Interviewer: The target is a bacterial HPt domain-containing protein: MTIKECYEAMGADYQNVLNRFPNEAFIKKFVLKFLDDNSYANLKEAIAAGNVEEAFRAAHTLKGVCLNLGFDNLYKASSAITEIFRAGELAGAEEAFEEVEKQYNITVNAIKAM

The starting antibody Fv is: VH: QVQLQESGPGLVKPSETLSLTCTVSGFSMDRYSIHWVRQAPGKGLEWLGVILDTGNSKYNTPFTSRLTISVDTSKNQFSLKLSSVTAADTAVYYCARAYFGPLDHWGQGTLVTVSS VL: EIVLTQSPDFQSVTPKEKVTITCRASQSIYKQLHWYQQKPDQSPKLLIKHASTLESGIPSRFSGSGSGTDFTLTINSLEAEDAATYYCQQNYKQPFTFGQGTKLEIK

In silico complex, binder last:
């Protein structure tokens, strides 16, 4: 699977990403490095433990990484849960995390298929 | 139906290790954390620590040198060991679960008395 | 560590009266404050989560309010079965902490 097909499989716009990086080799390097990112694992653990301060930090970090890499759907999901934690009410947080989990798995599976 | 049940010896001698087990059922261990909370007779609630099904744990600061919390997922069991106990460790010990923060289900508690 | 201070420590109350209990946090915990009821010789029971959300199965005479540092548990029209100790608890930042408790007795 090509890097272009990887972005298409995760529902993202490869042309947008290509316009932001020097070349395809740089894009591929950083996309593969996402497999070593701990933000999702940290978010999942913080949610289970009920550590809201850490959950917010982990969600915000994941959002930032996804923005930089052009992972549009995981960016939208992580942005939504970041705003729920920022507000502190946590209404809808469980549903928002289910969406983060879904989009994370889609994203990671697409990367691994490269 | 969600169930948590603490078990262990009711009497422990000073300087020895207190050892308890929390057996759980009726919920996904990968979603919920297990917290240990104790209550000395006539006193308030004291948070001891938390553990995930992965074994990742965090302890309240005063207990970091004496407390070990562990999990055996094959048995649906969480364990607490508190070393070098004194009379100040006499309490009812609870396990409770959380997801997104609130402790929504608690075991019945088990009294541990530290006495010579 | 975040200190939760409850007020009052003890209150003797008449049935059908409105009761308020306060919890003050040493720093903002947003709405990450929960209320528990503990009757003699029983485990704590979750009443209110996230400052104001009533837990399923809890009577509607219980309500919670507040955000930031100042929180209130209200019992409208107290019943005899509400004689218990009430605790607030925060999960905003580890270590998690409880208030010292508020004991309600029936006159």
């Amino acid at each position: 699977m090509t890097i272009k097909e990887c972005y298409e499989a995760m529902g993202a716009d490869y042309q947008n990403v290509l316009n932001r990086f020097p070349n395809e080799a740089f894009i591929k390097k950083f996309v593969l490095k996402f497999l070593d990112d701990n933000s999702y694992a940290n978010l999942k653990e913080a949610i289970a433990a009920g550590n809201v301060e850490e959950a917010f930090r982990a969600a915000h970090t994941l959002k930032g990484v996804c923005l930089n890499l052009g992972f549009d759907n995981l960016y939208k999901a992580s942005s939504a849960i970041t705003e729920i934690f920022r507000a502190g009410e946590l209404a809808g947080a469980e549903e928002a995390f289910e969406e983060v989990e879904k989009q994370y798995n889609i994203t990671v599976n697409a990367i691994k298929a490269m | 139906q969600v169930q948590l049940q603490e078990s262990g010896p009711g009497l422990v001698k000073p300087s020895e290790t207190l050892s308890l087990t929390c057996t759980v059922s009726g919920f996904s261990m990968d979603r919920y954390s297990i917290h240990w909370v104790r209550q000395a007779p006539g006193k308030g609630l004291e948070w001891l620590g938390v553990i995930l099904d992965t074994g990742n744990s965090k302890y309240n600061t005063p207990f970091t040198s004496r407390l070990t919390i562990s999990v055996d997922t094959s048995k649906n069991q969480f364990s607490l060991k508190l070393s070098s106990v004194t009379a100040a460790d006499t309490a009812v010990y609870y396990c409770a679960r959380a997801y997104f923060g609130p402790l929504d289900h608690w075991g019945q508690g088990t009294l541990v008395t530290v006495s010579s | 560590e975040i200190v939760l201070t409850q007020s009052p420590d003890f209150q003797s109350v008449t049935p059908k009266e409105k009761v308020t209990i306060t919890c003050r946090a040493s720093q903002s915990i947003y709405k990450q404050l929960h209320w528990y009821q503990q009757k003699p010789d029983q485990s704590p029971k979750l009443l209110i989560k996230h400052a104001s959300t009533l837990e399923s199965g809890i009577p509607s005479r219980f309500s919670g309010s507040g955000s930031g540092t100042d929180f209130t548990l209200t019992i409208n029209s107290l019943e005899a079965e509400d004689a218990a100790t009430y605790y607030c608890q925060q999960n905003y930042k580890q270590p998690f902490t409880f208030g010292q408790g508020t004991k309600l007795e029936i006159k």

Designer: All structures and binding outcomes here are computed predictions, not measurements.

Interviewer: Numbering each chain sequentially, what do heavy-chain S33E and L52N with light-chain N91V do?

Designer: Their predicted effect is negative. Heavy-chain S33 and light-chain N91 lose their hydrogen bonds to the backbone of target A48 and G50. The antibody binds elsewhere in the model, with heavy-chain position 52 leaving target E45, A48 and A49 for F26 and F30.

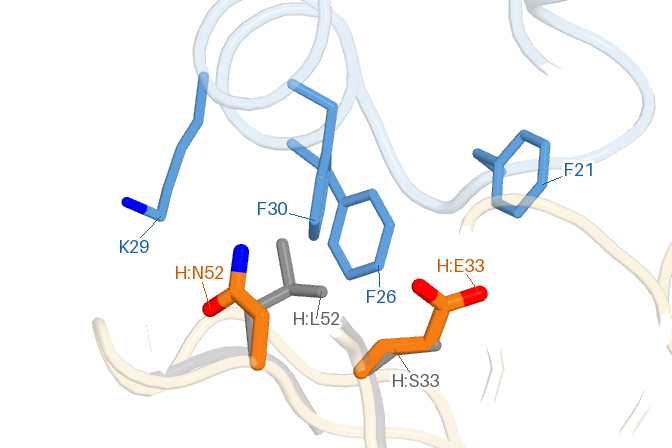
Heavy-chain L52N and S33E near target F21, F26, K29 and F30, with the parent overlaid on the new pose (old side chains gray, new orange, target blue). Dashes in these pictures mark polar contacts in a single prediction; the description keeps to bonds found in a majority of the models.

Interviewer: What about heavy-chain S33A alone?

Designer: The predicted effect is strongly negative, and no reliable pose emerges. Alanine lacks serine's hydroxyl, suggesting that the hydrogen bond to the target's A48 backbone matters.

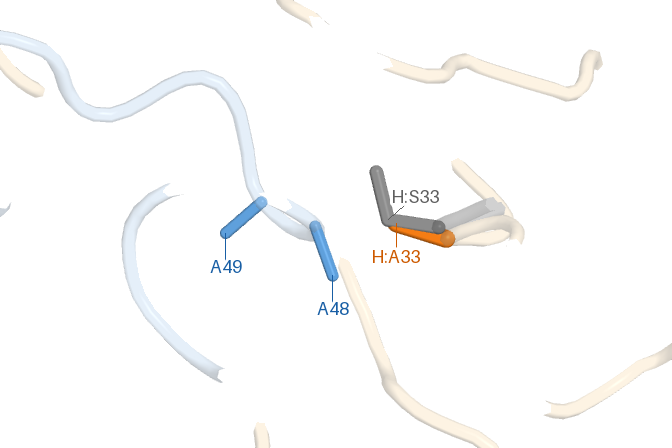
Heavy-chain S33A beside target A48 and A49.

Interviewer: And heavy-chain G101S with light-chain N91A and F96Y?

Designer: Strongly negative in the prediction. All three original residues sit by target G50, whose backbone bonds to light-chain N91. Alanine cannot make that side-chain bond, but the mutant's placement is uncertain and no substitution is isolated.

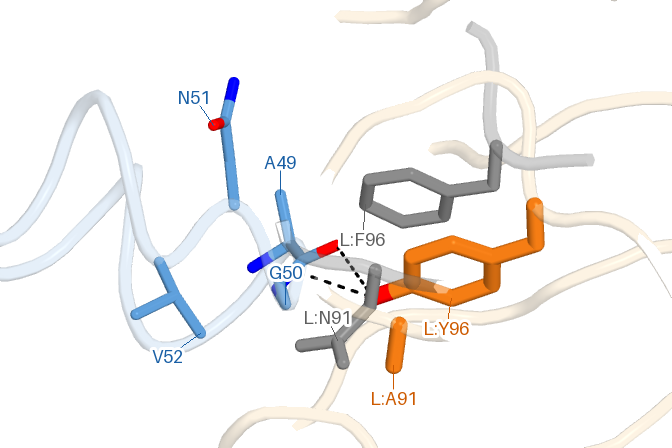
Light-chain F96Y and N91A near target A49 through V52.

Interviewer: How do heavy-chain R31V and F100L with light-chain N91R fare?

Designer: They have a large negative predicted effect. In the parent, heavy-chain R31 forms a salt bridge with target E101, and heavy-chain F100 nestles among target I47, F85, L90, A93, E94 and F97. That charge, that ring and the light-chain N91 amide all go, leaving no dependable pose.

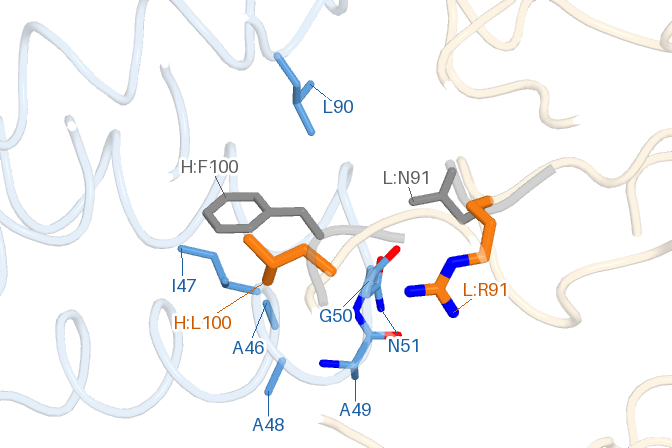
Heavy-chain F100L and light-chain N91R, overlaid on the parent's pose, near target A46 through N51 and L90.

Interviewer: What of heavy-chain V50W and L52N with light-chain Q94N?

Designer: The prediction is negative. Heavy-chain W50 reaches target E45 as well as A49, while heavy-chain N52 trades nonpolar packing for a hydrogen bond to E45. The shorter light-chain N94 only grazes target N51. The added contacts apparently cannot repay the lost packing.

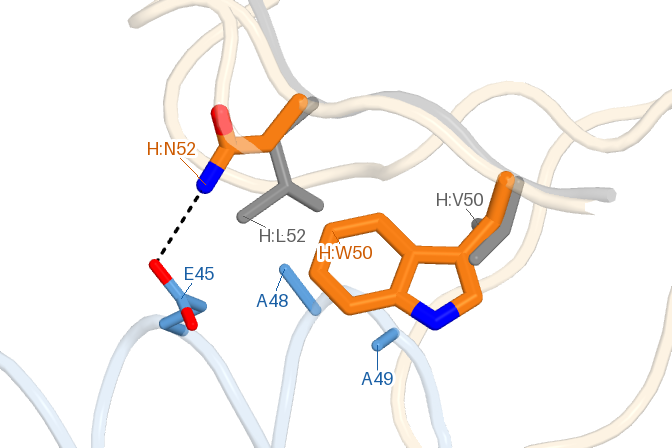
Heavy-chain L52N and V50W beside target E45, A48 and A49.

Interviewer: And heavy-chain R31L, Y32L and S33G?

Designer: This mutant's predicted effect is negative, with its pose unresolved. Heavy-chain Y32 hardly meets the target, so losing its neighbors' bonds to target E101 and A48 seems the likelier cause.

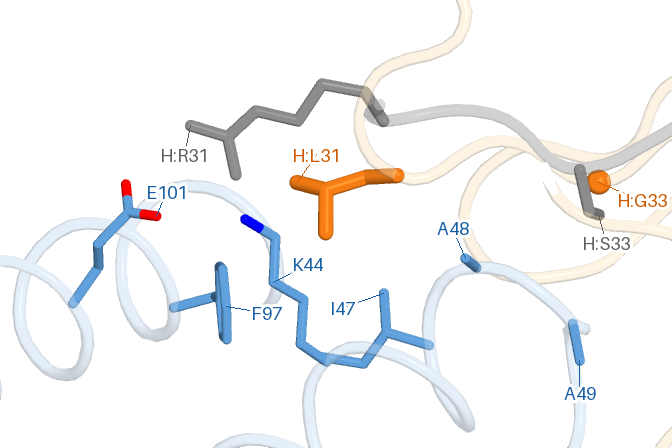
Heavy-chain R31L and S33G near target A48, A49 and E101.

Interviewer: What happens with heavy-chain F100I plus light-chain Q32F and T53K?

Designer: A strongly negative effect is predicted. Isoleucine may fill the hollow by target I47 poorly, and phenylalanine cannot reproduce light-chain Q32's bond to the target's G88 backbone. Light-chain T53 has no lasting contact to lose. Without a trustworthy pose, these explanations stay tentative.

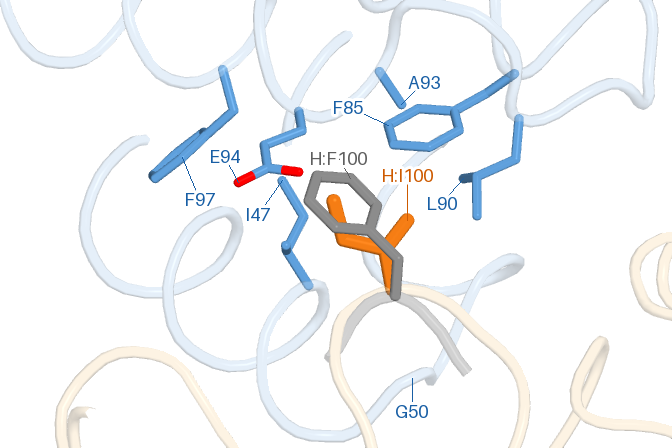
Heavy-chain F100I among target I47, F85, L90 and F97.

Interviewer: Light-chain Q94L by itself?

Designer: Its predicted effect is strongly negative. Glutamine rests against target N51, whereas the leucine mutant cannot be placed reliably. That polar neighbor may favor an amide long enough to reach it.

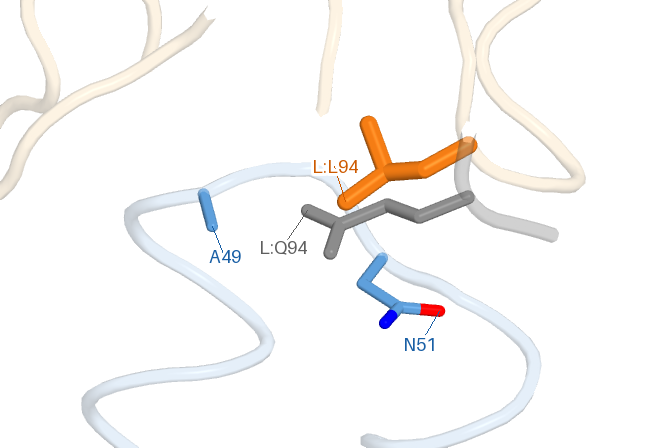
Light-chain Q94L near target A49 and N51.

Interviewer: And light-chain Y92Q?

Designer: The predicted effect is positive, making this mutant the parent. Both residues lie against target V52 and bond backbone to backbone with target E53, so the contacts do not explain the gain.

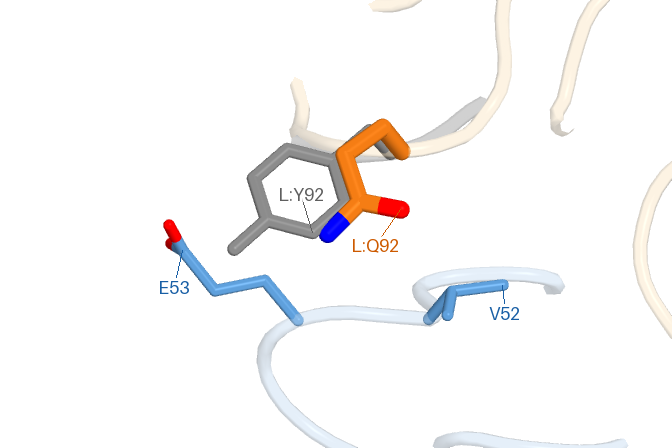
Light-chain Y92Q beside target V52 and E53.

Interviewer: What does light-chain Y30S do?

Designer: Against the new parent, the predicted effect is negative. Serine still touches target G88, though it probably offers less packing surface than the tyrosine ring.

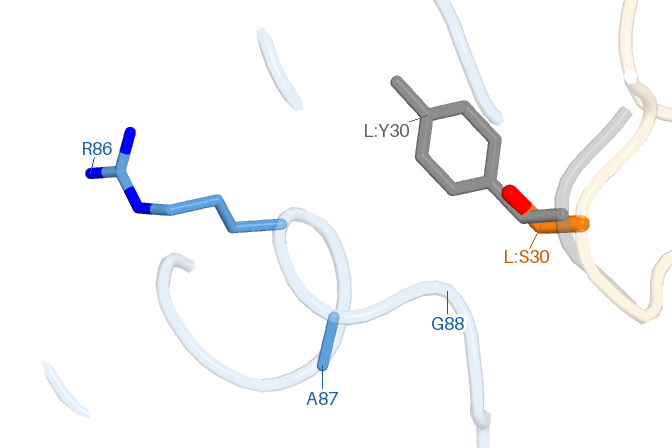
Light-chain Y30S near target R86, A87 and G88.

Interviewer: How about heavy-chain L52V and D53Y with light-chain Q32N?

Designer: Their predicted effect is positive, and all three carry forward. Valine preserves the packing against target E45, A48 and A49, while nearby heavy-chain T54 gains a hydrogen bond to E45, perhaps given room by its smaller neighbor. Heavy-chain position 53 stays without stable contact, and light-chain N32 keeps touching target V52 but loses the bond to target G88. No single substitution can be credited.

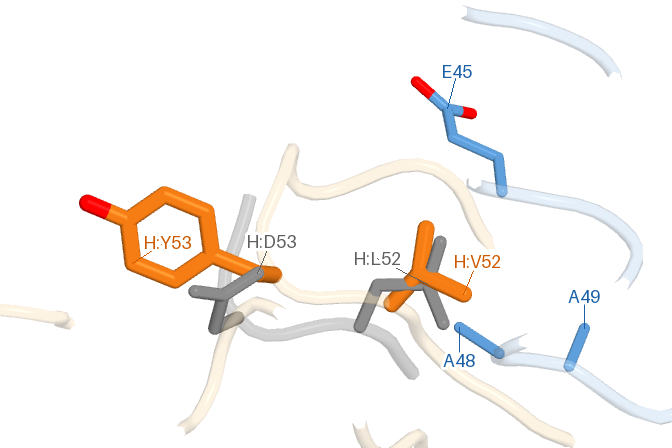
Heavy-chain L52V and D53Y near target E45, A48 and A49.

Interviewer: And heavy-chain F100K with light-chain K31R and K93N?

Designer: The prediction is strongly negative. Heavy-chain K100 keeps the backbone bond to target I47 and forms a salt bridge with E94, but loses F85 and A93. Light-chain R31 lets go of target G88 and E89, while light-chain N93 bonds to target E53. New polar bonds seem poor compensation for aromatic packing in a largely hydrophobic hollow.

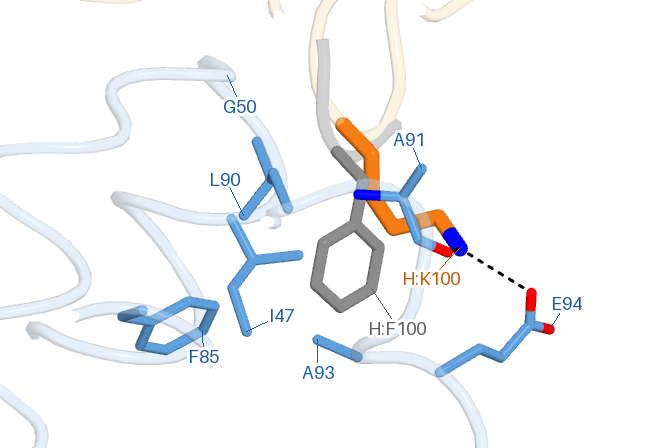
Heavy-chain F100K among target I47, F85, L90, A93 and E94.

Interviewer: What comes of heavy-chain R31Q, V52S and A98I?

Designer: A large negative predicted effect. Neutral glutamine forfeits the salt bridge to target E101. Serine swaps valine's packing for a bond to target E45, which heavy-chain T54 no longer engages. Isoleucine's new contacts with target A49 and G50 apparently do not offset this.

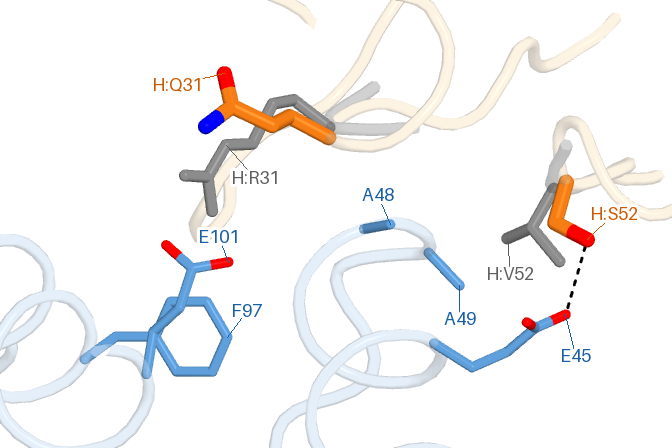
Heavy-chain V52S and R31Q near target E45, A48, A49 and E101.

Interviewer: Heavy-chain V52F and Y99F with light-chain F96V?

Designer: Together their predicted effect is strongly negative. Heavy-chain F52 shifts from target A49 toward K44, and heavy-chain F99 retains tyrosine's contacts with target I47 and E94. Light-chain V96 loses target A49, G50 and N51, plausibly leaving a gap where the ring sits in the parent.

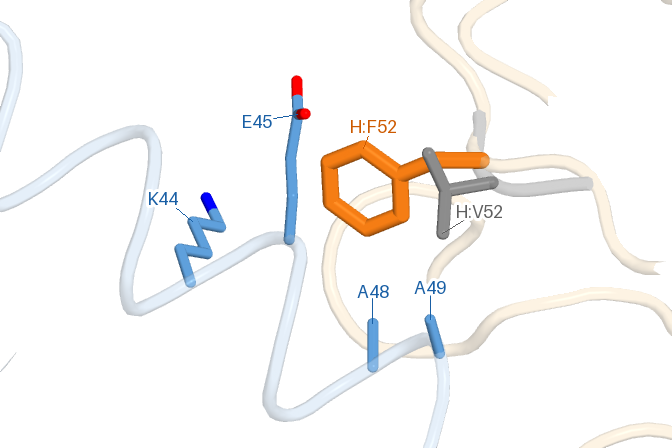
Heavy-chain V52F beside target K44, E45, A48 and A49.

Interviewer: What about heavy-chain Y32W and Y99L with light-chain N91Q?

Designer: This is also predicted to be strongly negative. Heavy-chain position 32 still only brushes target A48, and heavy-chain L99 keeps target I47 but loses E94. Light-chain Q91 drops the bonds to the backbone of target G50 and V52, suggesting that a longer amide fits poorly.

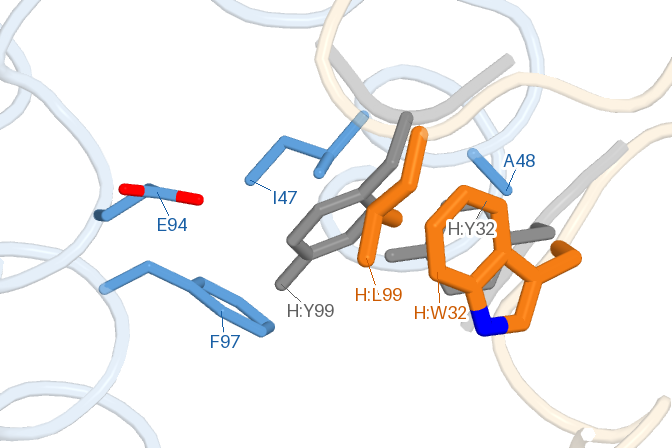
Heavy-chain Y99L and Y32W near target I47, A48, E94 and F97.

Interviewer: And heavy-chain H35M with light-chain Y30S and F96Y?

Designer: The predicted effect is positive, so this becomes the parent. Light-chain position 96 goes from packing against target A49, G50 and N51 to hydrogen bonding with their backbone. Light-chain position 30 moves from target G88 to E89, and heavy-chain position 35 still just skims target A49. The new tyrosine hydroxyl plausibly helps, since Y30S alone is negative. Yet F96Y also appears in the strongly negative mutant containing light-chain N91A, so context seems to matter.

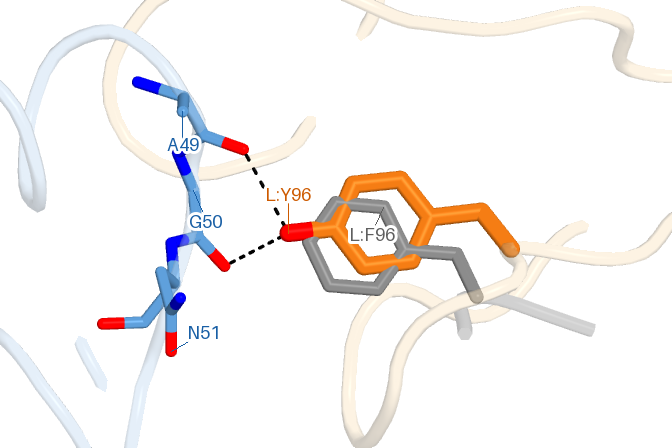
Light-chain F96Y beside target A49, G50 and N51.

Interviewer: How do heavy-chain N56T with light-chain N91L and Y96W fare?

Designer: Their predicted effect is strongly negative. Threonine loses the hydrogen bond to target E45, leucine loses the one to target G50, and tryptophan merely lies against target G50 and N51. Nonpolar contact probably cannot satisfy these backbone groups.

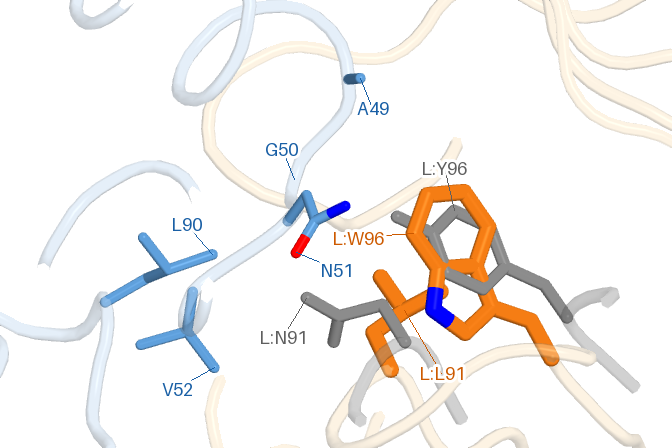
Light-chain Y96W and N91L near target A49 through V52 and L90.

Interviewer: Which design is best overall?

Designer: The one carrying heavy-chain H35M, L52V and D53Y with light-chain Y30S, Q32N, Y92Q and F96Y. Their combined predicted effect is strongly positive against the start, and the interface is confidently modeled.

Its sequence is: VH: QVQLQESGPGLVKPSETLSLTCTVSGFSMDRYSIMWVRQAPGKGLEWLGVIVYTGNSKYNTPFTSRLTISVDTSKNQFSLKLSSVTAADTAVYYCARAYFGPLDHWGQGTLVTVSS VL: EIVLTQSPDFQSVTPKEKVTITCRASQSISKNLHWYQQKPDQSPKLLIKHASTLESGIPSRFSGSGSGTDFTLTINSLEAEDAATYYCQQNQKQPYTFGQGTKLEIK

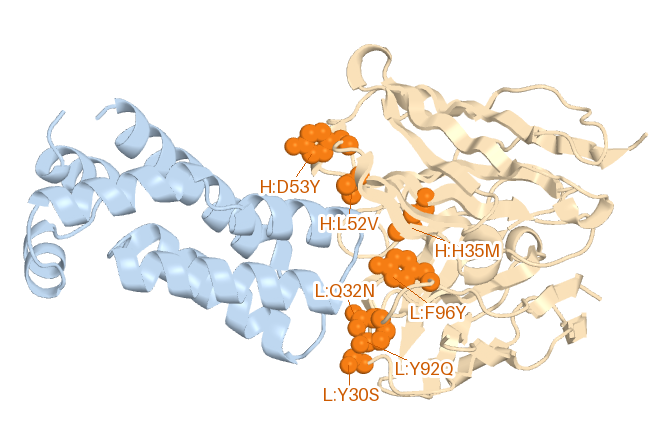
The final complex, with the target pale blue, the antibody pale orange and substituted side chains as orange spheres.

Interviewer: What does this target want from a binder?

Designer: The predictions favor hydrogen bonds to the target backbone from A48 to N51, where a helix gives way to a loop. Heavy-chain S33 and light-chain N91 and Y96 supply them through hydroxyls and a short amide. They also favor aromatic heavy-chain F100 among target I47, L90, A93 and F97, with heavy-chain Y99 alongside.

Around that core, the favored pattern pairs heavy-chain R31 and D30 with the opposite charges of target E101 and K44. Compact, nonpolar heavy-chain V52 and polar T54 and N56 meet target E45, while light-chain positions 30 to 32 cover target G88 and E89.

Single substitutions argue against removing the heavy-chain S33 hydroxyl or replacing light-chain Q94 with leucine. Less directly, since those changes come in groups, the predictions disfavor losing the heavy-chain F100 ring or R31 charge, making heavy-chain position 52 polar or aromatic, replacing light-chain N91, or putting valine or tryptophan at light-chain position 96.